Engineer: The target is a bacterial HPr domain-containing protein: MIEKEVDITNKVGLHARAASLLVEAAHKFRSRIWIEKDGQVADGKNIMSLLLLAADKGSSIKIRTKGSDAAEAVQTLVRLVKNKFGEE

The starting antibody Fv, numbered sequentially along each chain, is: VH: EVQLVESGGGLVKPGGSLRLSCAASGFTISDYPMHWVRQTPEKRLEWVATISEGRGRTYFPDSVKGRFTISRDNAKNSLYLQMNSLRAEDTAVYYCARLLWDEEEFSYVGLDVWGQGTTVTVSS VL: DIVMTQTPLSLSVTPGQPASISCKSSQRLVQPIGITMLNWYLQKPGQSPQLLIYYASSRFSGVPDRFSGSGSGTDFTLKISRVEAEDVGVYYCMQNLGARVTFGGGTKVEIK

Backbone model:
Amino acid sequence: MIEKEVDITNKVGLHARAASLLVEAAHKFRSRIWIEKDGQVADGKNIMSLLLLAADKGSSIKIRTKGSDAAEAVQTLVRLVKNKFGEE
Amino acid sequence: EVQLVESGGGLVKPGGSLRLSCAASGFTISDYPMHWVRQTPEKRLEWVATISEGRGRTYFPDSVKGRFTISRDNAKNSLYLQMNSLRAEDTAVYYCARLLWDEEEFSYVGLDVWGQGTTVTVSS
Amino acid sequence: DIVMTQTPLSLSVTPGQPASISCKSSQRLVQPIGITMLNWYLQKPGQSPQLLIYYASSRFSGVPDRFSGSGSGTDFTLKISRVEAEDVGVYYCMQNLGARVTFGGGTKVEIK
């Protein structure tokens, strides 16, 4: 299992569009992916699970991956978050 | 064998400071979130600190926030609780405990390993 | 923080008889992943707490099947189908929905 912590810095946080982009990116990988905020756990491949996380701007999230492409998966998802999901 | 052993308890005056230690064996302490939980003389259990695995994000209840800090030393496989500005209501047995992760359900289980506890008495 | 209310405060039970302990939370204990984050612990005399039940109803490794947990949302119950002498101690519920955990006030179980 590989993990990385990353801060949510886009203005509106992990809302519907950002969550959809994260799920789309996660589905490109065979690895299992989950996202944690403040001890609450969401499935990184399930948009409803991610939306319930309510990760606003300023939140710190942990991305964990397990599987054959786990390292590539975590790096891709961290980059997506750091690039603010292409948002403000 | 998985084990946690607390130490550093004692008698301290109000306003004083004390540092508790928790030595882990049989597992790598940085792989798990770790908690400090205290038990009052009335036998109530009260959570007082958490340090997450990885980057080590910390969490505290309002009753101790700003007075207590939690840290770990991965080289010594040990957890610490620094307690400052101690008050009579901080008198308790202090436990460290490990939070277990469930790989199958992708969720935390509970506090599966506890130490024996170390007693802190805050008294004039 | 989430308030956990346990009842009763104590039980005196004839050996072999059932026991039931209630725990109520001030808010729902369901994770975004869909799992209910409610534990039960037993602290036997002179010992540290030990995990009995997690996810409201799952028995932890080595816990006898006379212990069962139930409930969802905000109302939870621990049942002991036939109380034995080794079951004496204080039982606590705990929520671990997020990083900030809270415990119930405890229920002391004694044999009479």

Analyst: All structures and binding effects here come from computation rather than measurement.

Engineer: The first trial is heavy p.Trp101Phe, in CDR-H3, where the tryptophan rests against target Met1. What happens?

Analyst: It scores level with the starting design, which remains the template. Phenylalanine lies against target Arg64 instead, so the smaller ring may simply trade one contact for another.

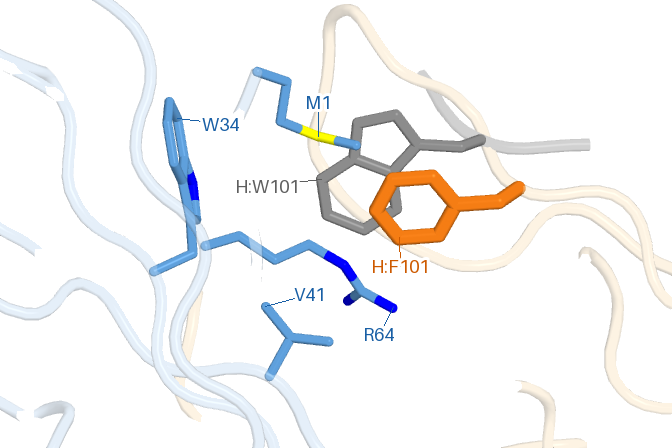
Heavy p.Trp101Phe is shown with the old side chain in gray, the new in orange, and target Met1, Trp34, Val41 and Arg64 in blue. Here and below, any dashes link polar atoms that lie close in one sampled model; only those that persist from model to model count as bonds in the text.

Engineer: What about heavy p.Tyr108Ser with light p.Gly98Ser? The tyrosine hydrogen-bonds to target Glu36 and Arg64 and touches Val41, while the glycine grazes target Asp38, Gly39 and Gln40.

Analyst: The pair scores far below the template. No reliable binding arrangement emerges, so the new contacts are unknown. Serine is probably too short to replace the tyrosine, but either substitution could be responsible.

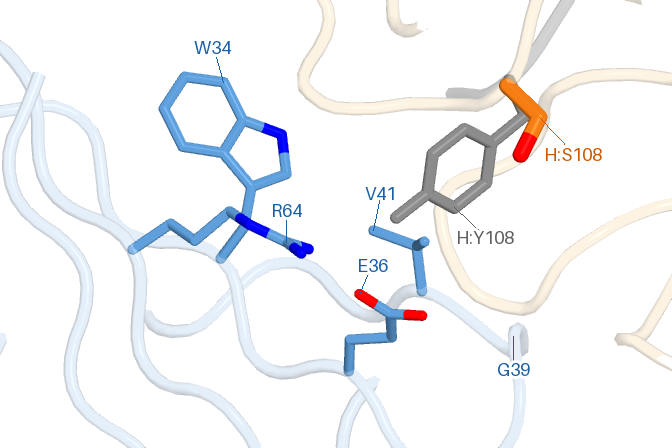
Heavy p.Tyr108Ser is shown with target Trp34, Glu36, Val41 and Arg64.

Engineer: And heavy p.Tyr108Asp alone, replacing that same partner of target Glu36 and Arg64?

Analyst: That is a large predicted loss, again without a dependable model of the complex. Aspartate removes the ring and would bring negative charge near target Glu36, which suggests this site needs tyrosine's reach and neutral hydroxyl.

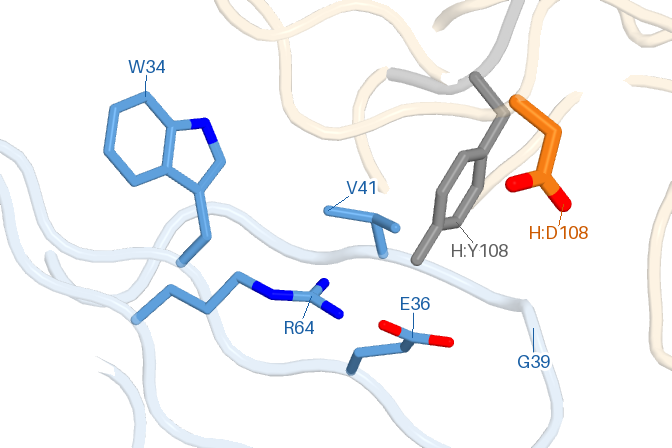
Heavy p.Tyr108Asp appears with target Trp34, Glu36, Val41 and Arg64.

Engineer: In CDR-H2, heavy Glu53 forms salt bridges with target Lys62 and Arg64 but sits near the acidic Glu3 and Glu36. How does heavy p.Glu53Asp fare?

Analyst: It is expected to be a stronger binder and becomes the template. Aspartate keeps the salt bridges and no longer lies close to target Glu36, though Glu3 stays near and a backbone hydrogen bond to Lys62 goes. The shorter side chain probably eases repulsion while preserving attraction.

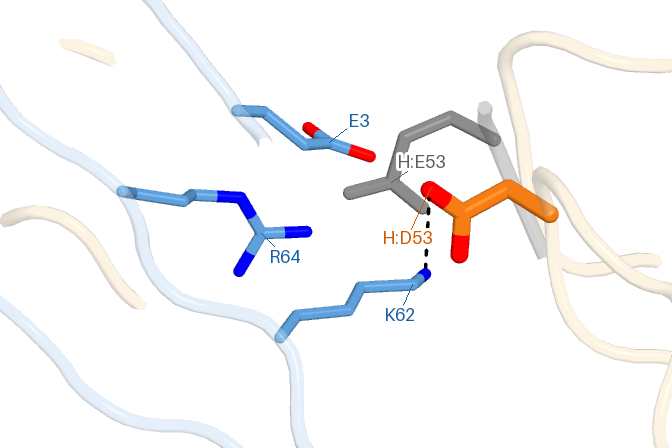
Heavy p.Glu53Asp is drawn with target Glu3, Lys62 and Arg64.

Engineer: Next comes heavy p.Arg55His with light p.Gln31Thr. The arginine hydrogen-bonds to target Glu5 and pairs with Asp7. The glutamine, in CDR-L1, hydrogen-bonds to the backbone of target Gly39 and Val41.

Analyst: Together they score far below the template. Histidine still bonds to target Glu5 but loses Asp7. Threonine makes no lasting contact, and light Ile33 loses its backbone bond to target Val41. A loosened CDR-L1 is a plausible cause, though the trial cannot separate the substitutions.

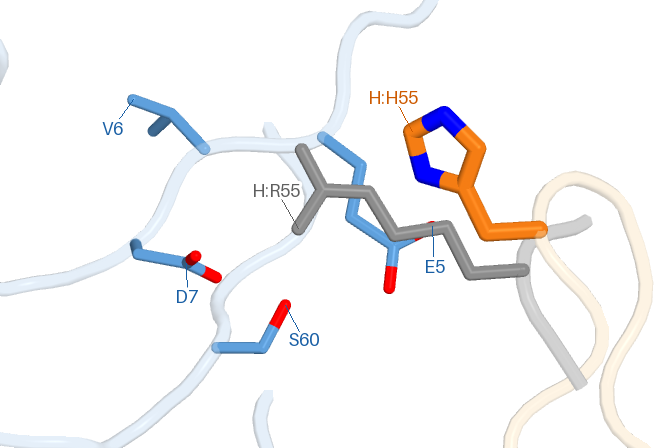
Heavy p.Arg55His is shown with target Glu5, Val6, Asp7 and Ser60.

Engineer: Heavy Tyr59, in CDR-H2, lies against target Asp38 and hydrogen-bonds to it. What does heavy p.Tyr59Arg do?

Analyst: It brings a predicted loss, so tyrosine stays. Arginine forms a salt bridge with target Asp38 but gives up the packing. Heavy Arg57 already pairs with that aspartate, so another positive charge may add less than the ring provides.

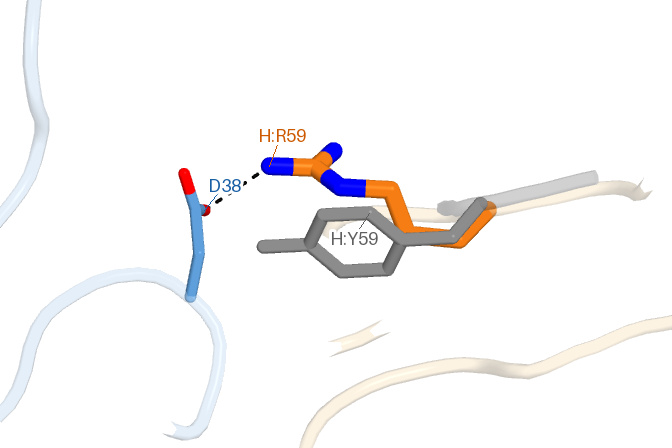
Heavy p.Tyr59Arg appears beside target Asp38.

Engineer: And heavy p.Phe106Gly? This CDR-H3 phenylalanine presses against target Met1, Arg32, Trp34 and Lys66.

Analyst: The variant scores above the template and replaces it. Glycine only brushes target Trp34 and Val41, while heavy Glu103 now touches target Met1. The contacts alone don't explain the gain. Perhaps the ring fits only at some cost to the loop's shape, which glycine relieves.

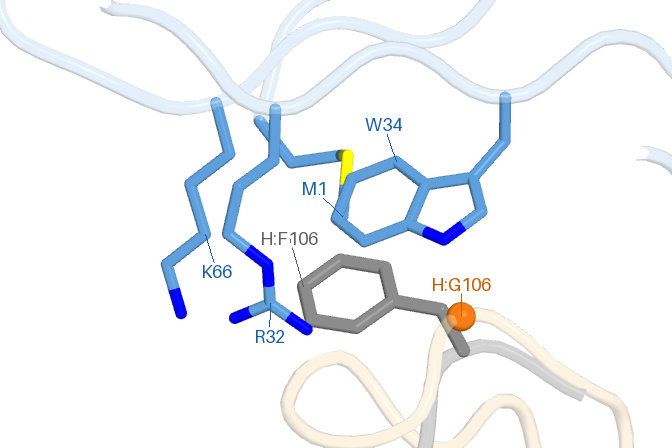
Heavy p.Phe106Gly is drawn with target Met1, Arg32, Trp34 and Lys66.

Engineer: Take heavy p.Gly106Met with light p.Ile33Val. The glycine hardly meets the target, while the isoleucine touches target Val41, Ala42 and Asp43 and shares a backbone hydrogen bond with Val41.

Analyst: This is expected to be a weaker binder, and neither substitution is kept. Methionine contacts target Met1 and Trp34, while heavy Glu103 loses target Met1. Valine keeps its hold on target Val41 but misses Ala42 and Asp43. Added bulk in one loop or reduced packing in the other could account for it.

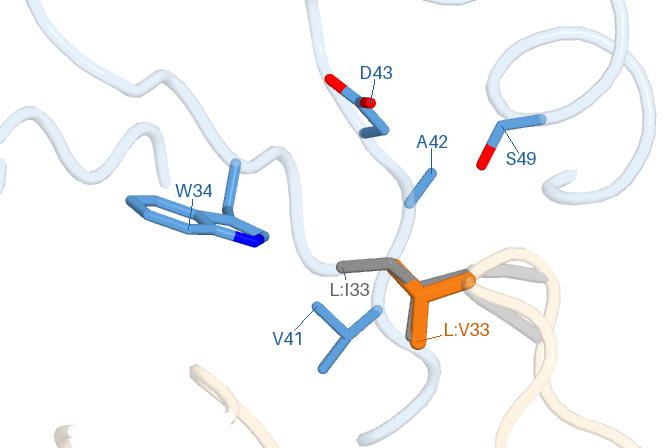
Light p.Ile33Val is shown with target Trp34, Val41, Ala42 and Asp43.

Engineer: What about heavy p.Gly106Tyr alone, where the glycine skims target Trp34 and Val41?

Analyst: The predicted loss is large, even though tyrosine hydrogen-bonds to target Arg32 and lies against it and Trp34. With phenylalanine also scoring below glycine, the likely lesson is that flexibility or space here matters more than extra contacts.

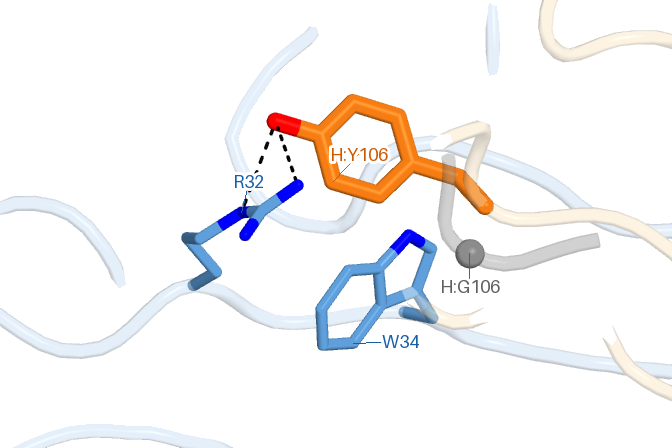
Heavy p.Gly106Tyr appears with target Arg32 and Trp34.

Engineer: The next trial combines heavy p.Pro33Tyr and heavy p.Arg57Lys. The proline, in CDR-H1, has no consistent target contact, and the arginine forms a salt bridge with target Asp38.

Analyst: That gives a predicted gain, and both enter the template. Tyrosine hydrogen-bonds to target Glu36 and the backbone of Gly39, while lysine keeps the salt bridge. Heavy Glu104 also pairs with target Lys66, and heavy Tyr108 settles against target Gly39 and Val41. The new hydrogen bonds plausibly help, but neither substitution is tested alone.

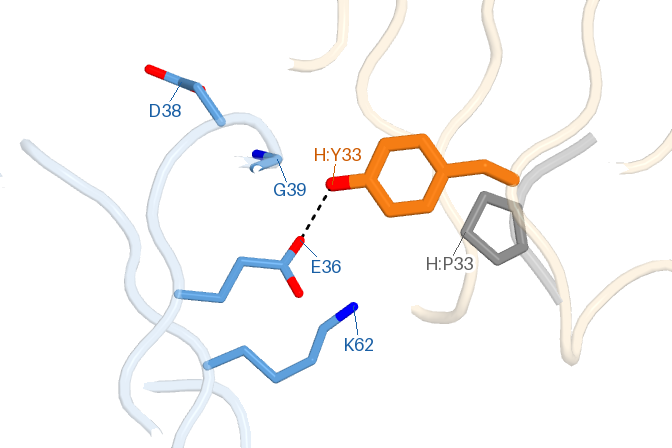
Heavy p.Pro33Tyr is drawn with target Glu36, Asp38, Gly39 and Lys62.

Engineer: Light Gln31 bonds to the backbone of target Gly39 and Val41 and rests on Gln40 and Val41. How does light p.Gln31Leu compare?

Analyst: It scores far below the template. Leucine still touches target Gln40, but its side chain cannot hydrogen-bond, and light Ile33 loses its backbone bond to target Val41, as in the threonine variant. The glutamine's amide appears to anchor this stretch of loop.

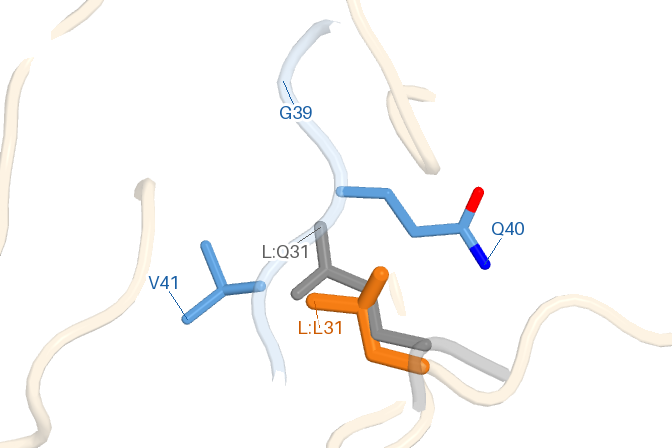
Light p.Gln31Leu is shown with target Gly39, Gln40 and Val41.

Engineer: And heavy p.Arg55His with light p.Ala99Arg? Heavy Arg55 engages target Glu5, Asp7 and Ser60, and the CDR-L3 alanine shares a backbone hydrogen bond with target Asp38.

Analyst: The result is expected to be a much weaker binder, so the template stands. Histidine scarcely reaches target Glu5. Light Arg99 lies against target Asp38 and Gly39 without the backbone bond, and heavy Tyr33, Tyr59 and Tyr108 each lose a contact with that target loop. Crowding there seems likely, although histidine may share the blame.

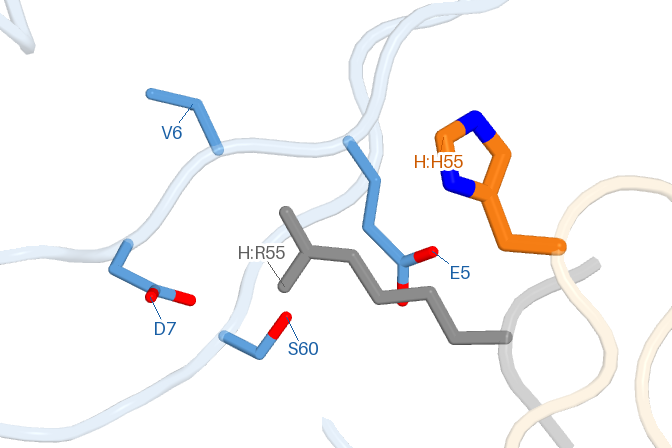
Heavy p.Arg55His appears with target Glu5, Val6, Asp7 and Ser60.

Engineer: Consider heavy p.Trp101Tyr with light p.Leu97Phe. The tryptophan now touches target Met1 and Arg64, and the CDR-L3 leucine just grazes target Gly39 and Gln40.

Analyst: The pair scores above the template and is carried forward. Tyrosine keeps target Arg64 but not Met1, and phenylalanine rests against target Gln40. The light chain's new ring may fill spare room, though the gain can only be assigned to the pair.

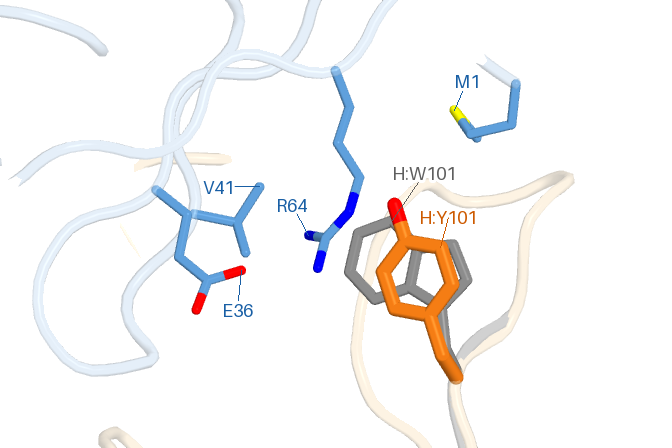
Heavy p.Trp101Tyr is drawn with target Met1, Glu36, Val41 and Arg64.

Engineer: What of heavy p.Lys57Tyr with light p.Ala99Ser? Both old residues hold target Asp38, lysine by a salt bridge and alanine through its backbone.

Analyst: A predicted loss follows, and both are dropped. Tyrosine contacts and hydrogen-bonds to target Ser60 instead. Serine keeps the backbone bond and adds a hydrogen bond to the backbone of target Asp38, while heavy Tyr33 loses its bond to target Gly39. The new bonds may not repay that and the missing salt bridge.

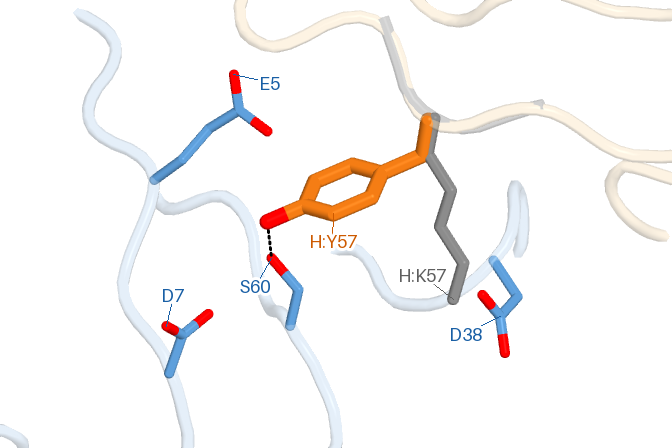
Heavy p.Lys57Tyr is shown with target Glu5, Asp7, Asp38 and Ser60.

Engineer: And heavy p.Arg55Lys, at the arginine that engages target Glu5, Asp7 and Ser60?

Analyst: Predicted binding is essentially unchanged, and the template keeps arginine. Lysine retains the packing and a backbone hydrogen bond with target Glu5 but loses Asp7 and Ser60, which suggests those latter contacts are dispensable.

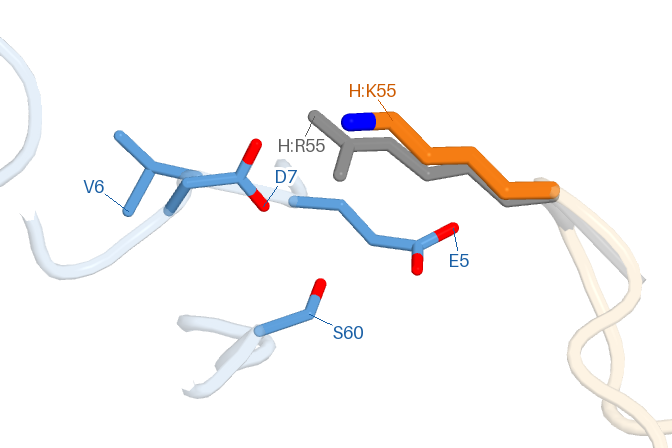
Heavy p.Arg55Lys appears with target Glu5, Val6, Asp7 and Ser60.

Engineer: Which design comes out best overall?

Analyst: The one carrying heavy p.Pro33Tyr, p.Glu53Asp, p.Arg57Lys, p.Trp101Tyr and p.Phe106Gly, plus light p.Leu97Phe. It scores far above the start, and its interface is modelled with confidence. Its sequence is: VH: EVQLVESGGGLVKPGGSLRLSCAASGFTISDYYMHWVRQTPEKRLEWVATISDGRGKTYFPDSVKGRFTISRDNAKNSLYLQMNSLRAEDTAVYYCARLLYDEEEGSYVGLDVWGQGTTVTVSS VL: DIVMTQTPLSLSVTPGQPASISCKSSQRLVQPIGITMLNWYLQKPGQSPQLLIYYASSRFSGVPDRFSGSGSGTDFTLKISRVEAEDVGVYYCMQNFGARVTFGGGTKVEIK

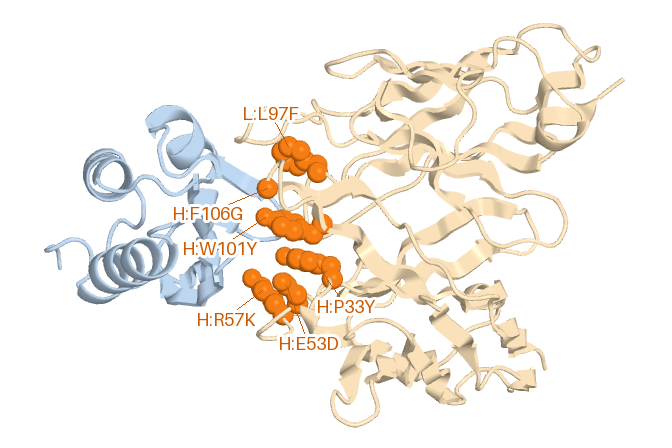
The whole final complex has the target in pale blue, the binder in pale orange and the side chains that differ from the start as orange spheres.

Engineer: So what does this target want from a binder?

Analyst: The predictions favor a close, hydrogen-bonded fit along target Glu36 to Val41. Heavy Tyr108 and light Gln31 have the clearest support, followed by heavy Tyr59, while light Ile33 and Ala99 supply backbone bonds. Heavy Tyr33 with Lys57, and heavy Tyr101 with light Phe97, are favored as pairs, placing aromatic rings around that stretch and keeping a positive charge at target Asp38.

Elsewhere, they favor a short acid at heavy 53 facing target Lys62 and Arg64, a long basic side chain at heavy 55 beside target Glu5, and glycine at heavy 106. They argue against aromatic bulk at heavy 106, a short acid at heavy 108, arginine at heavy 59 and losing the amide at light 31. Histidine at heavy 55 and arginine at light 99 are suspect too, though they appear only in combinations.